Researcher: The starting design is a 92-residue minibinder against a cupin domain-containing protein from Mucilaginibacter.

Target: MIIKKILAELGTTDRPLSKIIKTGDSFKTMAIGLKKGVTWRDHKAIMPTKLMVMEGRVTYVQGEKKVELDKFDDLDIPVNIVHSLQAAENSICILIQG

Starting design: NEKEAMQIAKDFLKEALSKAGVEAKNPEVLSIGPQEENGIKNYNVFIHFSFFSKKKGKENEAVATVYFELSEKGARLTDIDLSSEIRDDLAN

Folding the sequences together gives this model.
């Protein structure tokens, strides 16, 4: 019930919500919920990351580069590159790191 | 440096959970975001960890984001966001 739980909690915070889907020795898969208007502040990933949008719409921001991601779009996020995610709509993303 | 900031964040997480009766095991930083305002560095550090869930009676996993300030006076914890896996376990 991971996605349903995130959807139920979206309205409770102005910060990203996260839940673990599955982890292995070399990878982690997580769900990230972003209420409309929420920004996951500038950060950089320690491991290569695939971002997949399962619901909503998010903007990936890397300096002056902006990539609009709609439902079912995906993007590879490289290690050590500062970026943010801005939710244009209530959104659910899958992150695969490893 | 960034390696020190990661360790500071892990230590804050372990201390906070220990006060709630939970041992955070094998913390691993997944992302780090320094920001600087008025000579003070603000960090957000996203951490994966495992813990023994009293509610489930077994090992579980969670993530947290630790927010802290680093200045000449040292490190000051400002907030910790816990994922629901651990929040639900701490709520009776």
């Amino acid at each position: 019930m991971i996605i349903k739980k995130i959807l139920a909690e979206l309205g409770t915070t102005d910060r990203p919500l996260s839940k673990i889907i599955k982890t292995g020795d070399s990878f982690k898969t997580m769900a990230i919920g972003l209420k409309k208007g929420v920004t996951w502040r500038d950060h950089k990933a320690i491991m290569p990351t695939k971002l997949m949008v399962m619901e909503g719409r998010v903007t990936y921001v890397q300096g002056e580069k902006k990539v609009e991601l709609d439902k079912f779009d995906d993007l590879d996020i490289p290690v050590n590159i500062v970026h943010s995610l801005q939710a244009a709509e209530n959104s659910i993303c899958i992150l695969i790191q490893g | 440096n960034e390696k020190e900031a990661m360790q500071i964040a892990k230590d804050f997480l372990k201390e906070a959970l220990s006060k709630a009766g939970v041992e955070a095991k094998n913390p691993e930083v997944l992302s780090i975001g320094p920001q600087e305002e008025n000579g003070i560095k603000n960090y957000n550090v996203f951490i994966h960890f495992s813990f023994f869930s009293k509610k489930k009676g077994k090992e579980n996993e969670a993530v947290a984001t630790v927010y802290f300030e680093l200045s000449e006076k040292g490190a000051r914890l400002t907030d910790i966001d816990l994922s629901s896996e651990i929040r639900d376990d701490l709520a009776n």

How does it sit?

Modeller: All structures and outcomes here are computed, not measured. The binder's first strand pairs with the target backbone, L30 with target I46 and I32 with target K44. Binder F46 rests against target S18, M30 and W40, and V63 against target I20. Salt bridges link binder E2, E28, D79 and R87 to target K44, K28, R15 and E9, respectively. Each variant alters the incumbent, the best binder so far, and is compared with it.

Researcher: What does G33E do in the first strand?

Modeller: The glycine grazes target R41, D42 and H43. Predicted binding is greatly reduced. Glutamate presses against all three and forms a salt bridge with R41, but the site may need glycine's small size or backbone freedom more.

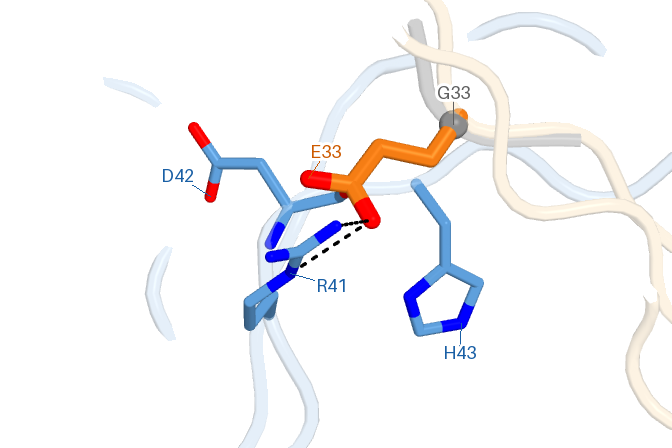
G33E beside target R41, D42 and H43, with the old side chain gray, the new one orange and target residues blue. These views use one predicted model apiece and draw its polar contacts as dashes; the text counts only contacts that most of the models share.

Researcher: What about V29Y with N42E?

Modeller: V29, in the first strand, brushes target I46, and N42, in the second, brushes target R41. The variant ranks worse. Both contacts stay marginal, while binder Y67 gains one with target R41. This neither explains the loss nor singles out a substitution.

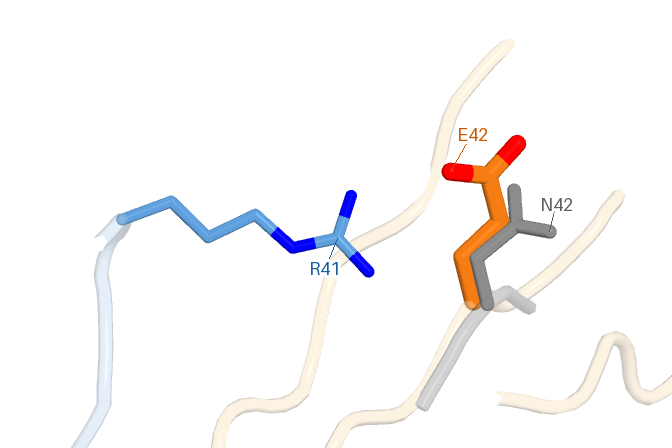
N42E beside target R41.

Researcher: And G33K?

Modeller: This again replaces the glycine near target R41, D42 and H43. The variant is far less likely to bind, by the model. No reliable pose emerges, but with both charges faring badly, losing glycine is the likelier problem.

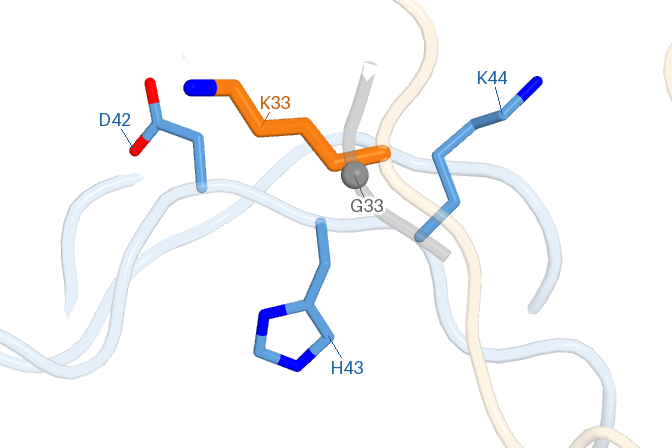
G33K with target D42, H43 and K44.

Researcher: What happens with E28Q?

Modeller: This first-strand glutamate forms a salt bridge with target K28. Predicted binding is essentially unchanged, so E28 stays. Glutamine hydrogen-bonds to the same lysine, suggesting that a neutral polar partner suffices.

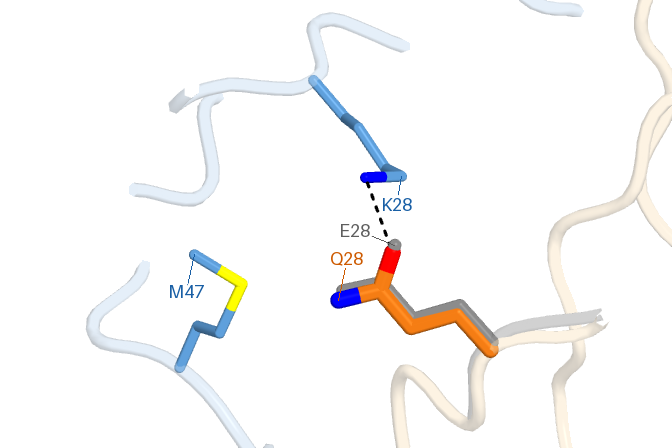
E28Q near target K28 and M47.

Researcher: And S31T, along the same strand?

Modeller: Serine lightly touches target W40 and H43 through I46. The variant ranks about level and is not kept. Threonine's extra methyl group brings closer contact with target H43, K44 and A45, to no evident benefit.

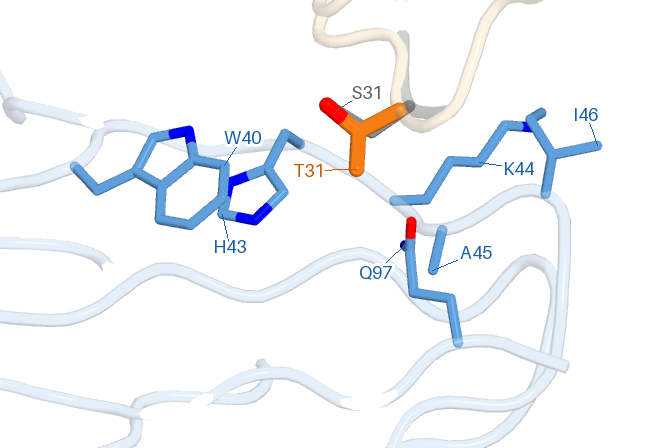
S31T among target W40, H43, K44, A45, I46 and Q97.

Researcher: How do P34L and H48L fare together?

Modeller: P34, in the first strand, has no stable target contact, while H48, in the second, leans on target K28. The pair outperforms the start in silico and becomes the incumbent. L34 only skims target D42, whereas L48 nestles against target I20, T23 and K28. That broader nonpolar contact plausibly helps, though removing proline from a strand could also contribute.

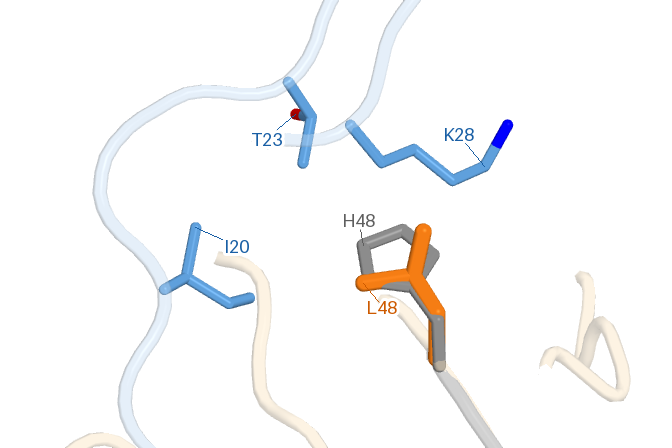
H48L with target I20, T23 and K28.

Researcher: What does L30A do?

Modeller: Besides its backbone bond to target I46, this leucine lies against target K28 and M30. Predicted binding is reduced. Alanine keeps that bond and adds a backbone hydrogen bond to target Q97, but loses the side-chain packing. Binder E28 and L48 take up contact with target K28 and M30, and L48 leaves target T23. These shifts apparently cannot replace leucine's bulk.

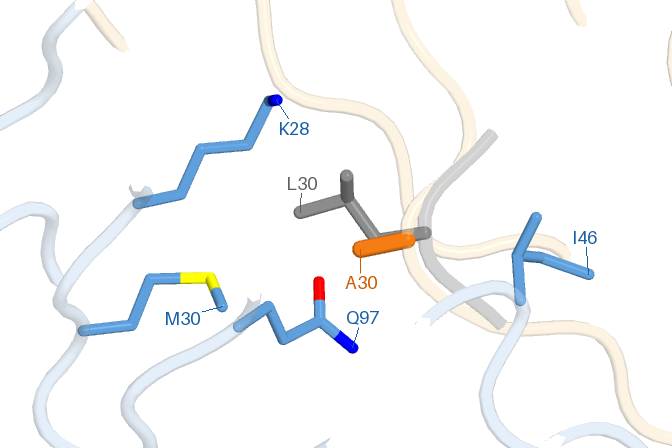
L30A with target K28, M30, I46 and Q97.

Researcher: And E2D, in the first helix?

Modeller: E2 pairs with the charge of target K44. The variant ranks about the same, and the incumbent stands. Aspartate preserves the salt bridge, so either acid seems to reach, although binder L30 loses its contact with target K28.

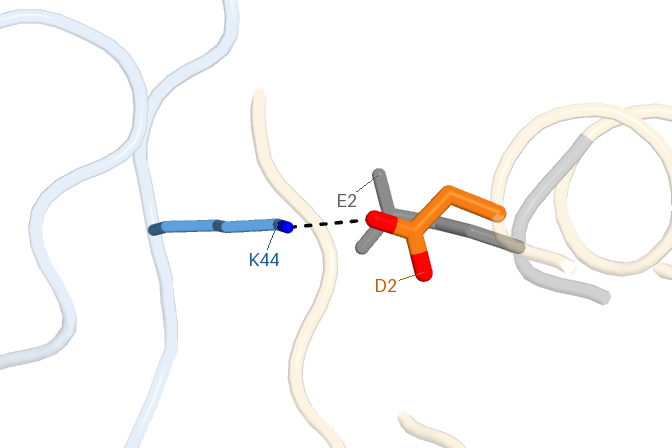
E2D beside target K44.

Researcher: What about I32L with D88A?

Modeller: Binder I32 meets target K44 through both backbone pairing and packing, while D88, in the second helix, hardly reaches target K5. Predicted binding is about the same, and neither substitution is kept. L32 retains only the backbone bond, and A88 has no lasting contact. The pairing may matter more than the packing here.

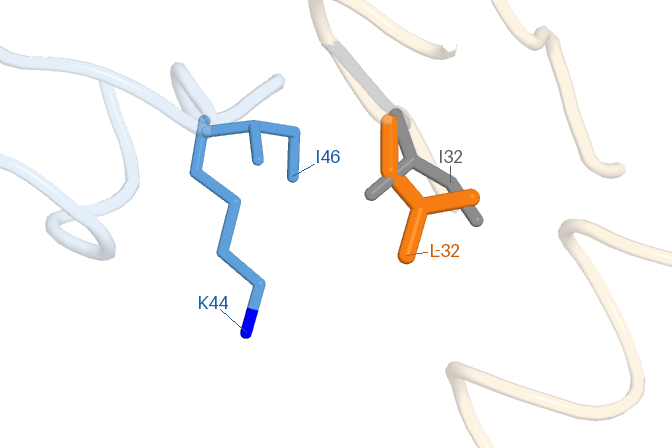
I32L near target K44 and I46.

Researcher: And L34V?

Modeller: The incumbent's leucine just skims target D42. The ranking hardly moves, so L34 stays. Valine's contact is equally faint, suggesting that neither side chain contributes much to the interface.

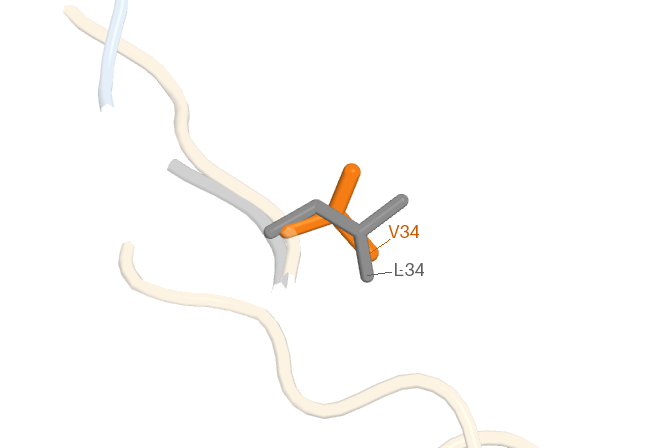
L34V, with no target residue close enough to draw.

Researcher: What if L30A is combined with I32H?

Modeller: Both positions pair with the target backbone, with L30 also covering target K28 and M30, and I32 touching target K44. The variant underperforms in silico. The pairing survives, A30 behaves as before, and histidine packs against target I46 instead of K44. Binder M6 loses target I46, and E85 loses its hydrogen bond to target I20. L30A alone already ranks worse, so histidine's share is unclear.

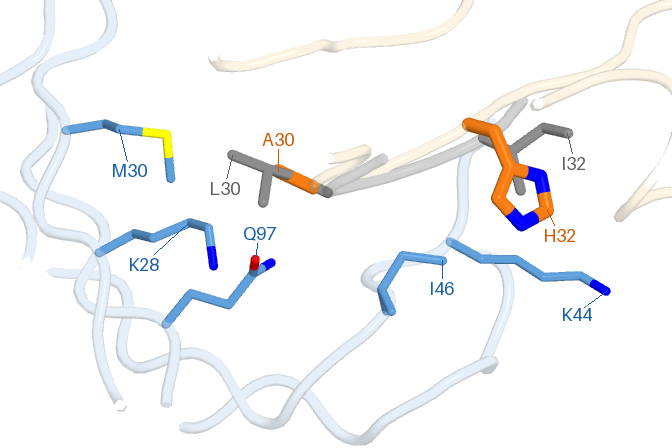
L30A and I32H with target K28, M30, K44, I46 and Q97.

Researcher: What does N44E do in the second strand?

Modeller: The asparagine makes only glancing contact with target W40, D42 and H43. Predicted binding is improved, and this becomes the incumbent. Glutamate forms a salt bridge with target R41, probably because it has both the reach and the charge to engage that loop arginine.

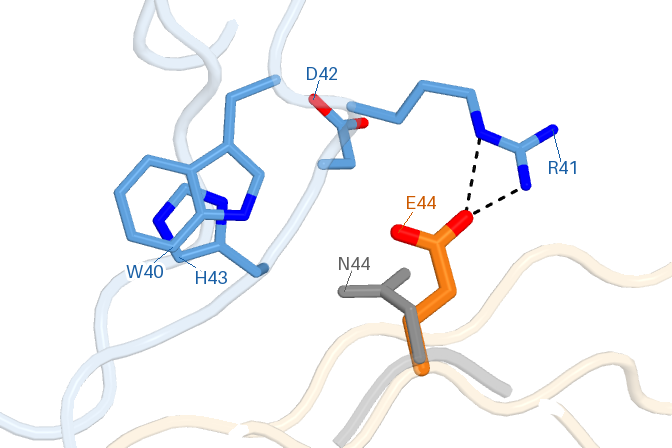
N44E among target W40, R41, D42 and H43.

Researcher: And L30M?

Modeller: Leucine sits against target K28 and M30. The variant ranks level with the incumbent, which stays. Methionine keeps the backbone bond to target I46 and touches target K28 and Q97. Unlike alanine, it seems large enough to stand in for leucine.

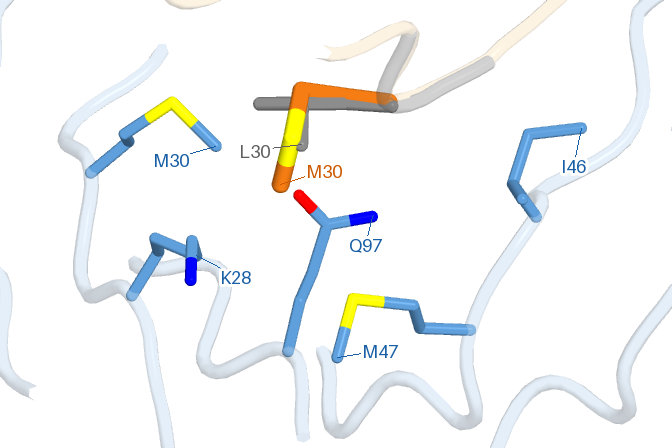
L30M with target K28, M30, I46, M47 and Q97.

Researcher: How does G33R fare?

Modeller: In this incumbent, the glycine grazes target D42 and H43. The variant is less likely to bind, by the model. Arginine contacts target R41 through H43 and hydrogen-bonds to the D42 backbone, but brings its positive charge near R41. Binder Q35 loses its hold on target R41 and D42. Repulsion may contribute, yet glutamate also ranks worse here, which points again to a need for glycine.

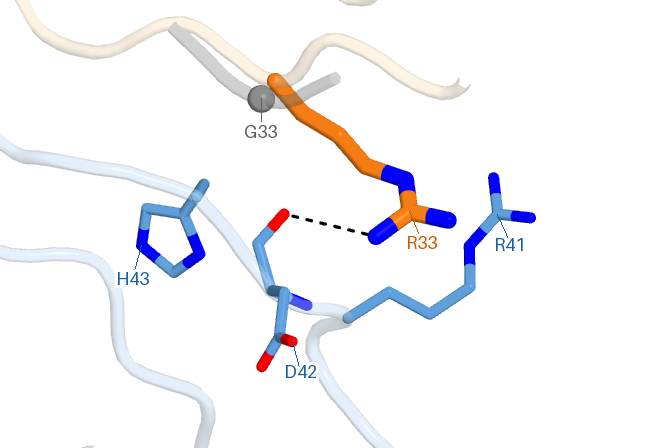
G33R beside target R41, D42 and H43.

Researcher: What about E2L with A62K?

Modeller: E2 has its salt bridge to target K44, and A62, in the third strand, brushes target I20. The pair ranks worse. L2 makes no stable contact, and K62 stays peripheral. Among other shifts, binder E44 trades its bridge to target R41 for a hydrogen bond to target W40. The lost bridges are a plausible cause, but neither substitution is isolated.

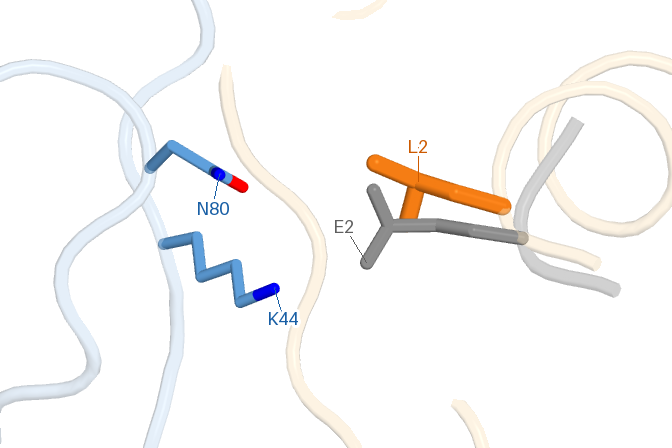
E2L with target K44 and N80.

Researcher: And E61Q, in the third strand?

Modeller: The glutamate rests on target T23 and hydrogen-bonds to it. Predicted binding is effectively unchanged, and E61 is retained. Glutamine makes the same contacts, so the charge appears dispensable.

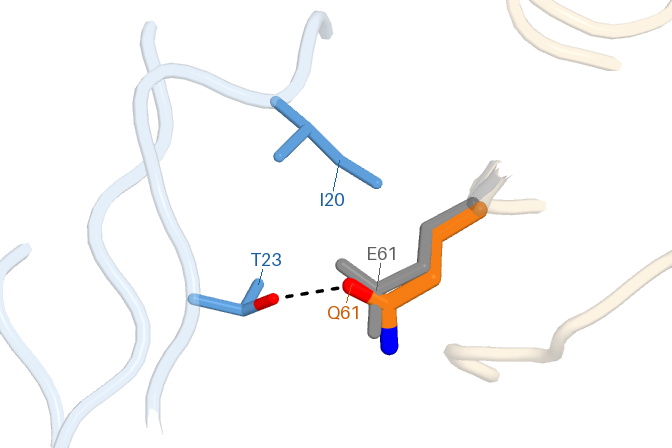
E61Q near target I20 and T23.

Researcher: What do L34I and E44N do together?

Modeller: L34 skims target D42, and E44 bridges to target R41. The variant underperforms in silico. Isoleucine stays marginal, while asparagine gives up the bridge, although binder F46 gains contact with target W40. Since N44E helps on its own, reversing it probably explains the decline.

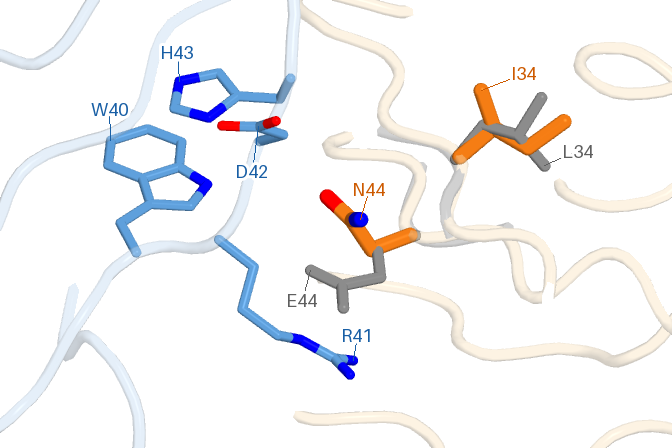
E44N and L34I with target W40, R41, D42 and H43.

Researcher: And V63L, in the third strand?

Modeller: Valine now touches target S18 and I20. The variant is more likely to bind, by the model, and becomes the incumbent. Leucine keeps those contacts and extends to target K19 and M30. Binder V29, L30 and F46 also gain contacts with target I46, Q97 and W40, respectively. The longer side chain probably fills the space against the target's strands better.

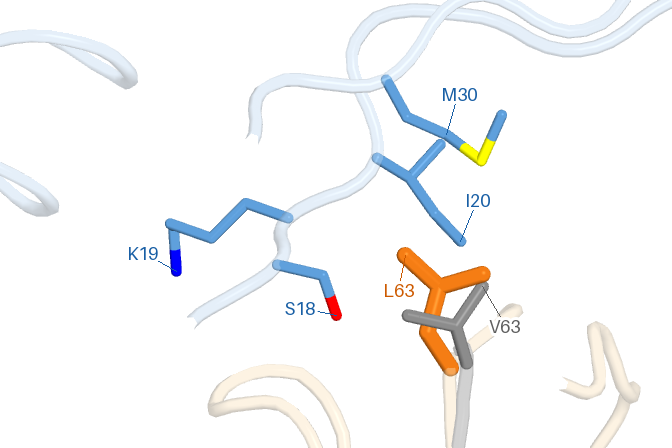
V63L with target S18, K19, I20 and M30.

Researcher: Which design is best overall?

Modeller: The one carrying P34L, N44E, H48L and V63L. It ranks far better than the start, and its interface is confidently predicted.

Final design: NEKEAMQIAKDFLKEALSKAGVEAKNPEVLSIGLQEENGIKNYEVFILFSFFSKKKGKENEALATVYFELSEKGARLTDIDLSSEIRDDLAN

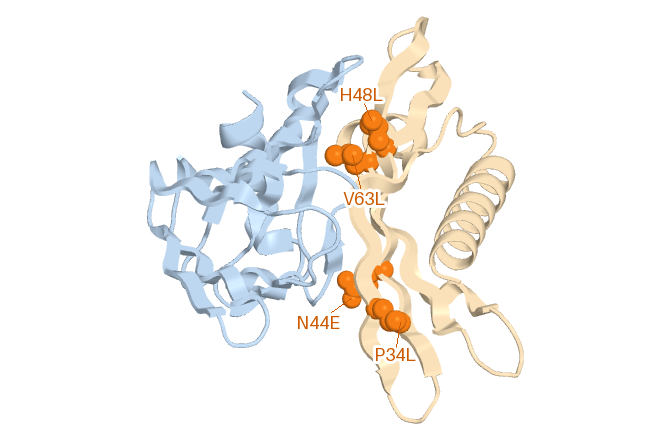
The final complex, with the target pale blue, the binder pale orange and side chains that differ from the start as orange spheres.

Researcher: What does this target want from a binder?

Modeller: The predictions favor backbone pairing from binder positions 30 and 32 to target I46 and K44, beside a nonpolar patch. Binder F46, L48 and L63 cover the surface around target I20, M30 and W40, supported by leucine or methionine at binder position 30.

Around that patch, they favor acids facing the target's basic residues: glutamate at 44 for target R41, and probably either acid at 2 for target K44. Binder D79 and D81 also bridge to target R15, though no variant tests them. At binder positions 28 and 61, glutamine serves about as well as glutamate.

They argue against shrinking binder position 30 to alanine, removing the acid at 44, or replacing G33 with a long charged residue, even one that gains a salt bridge.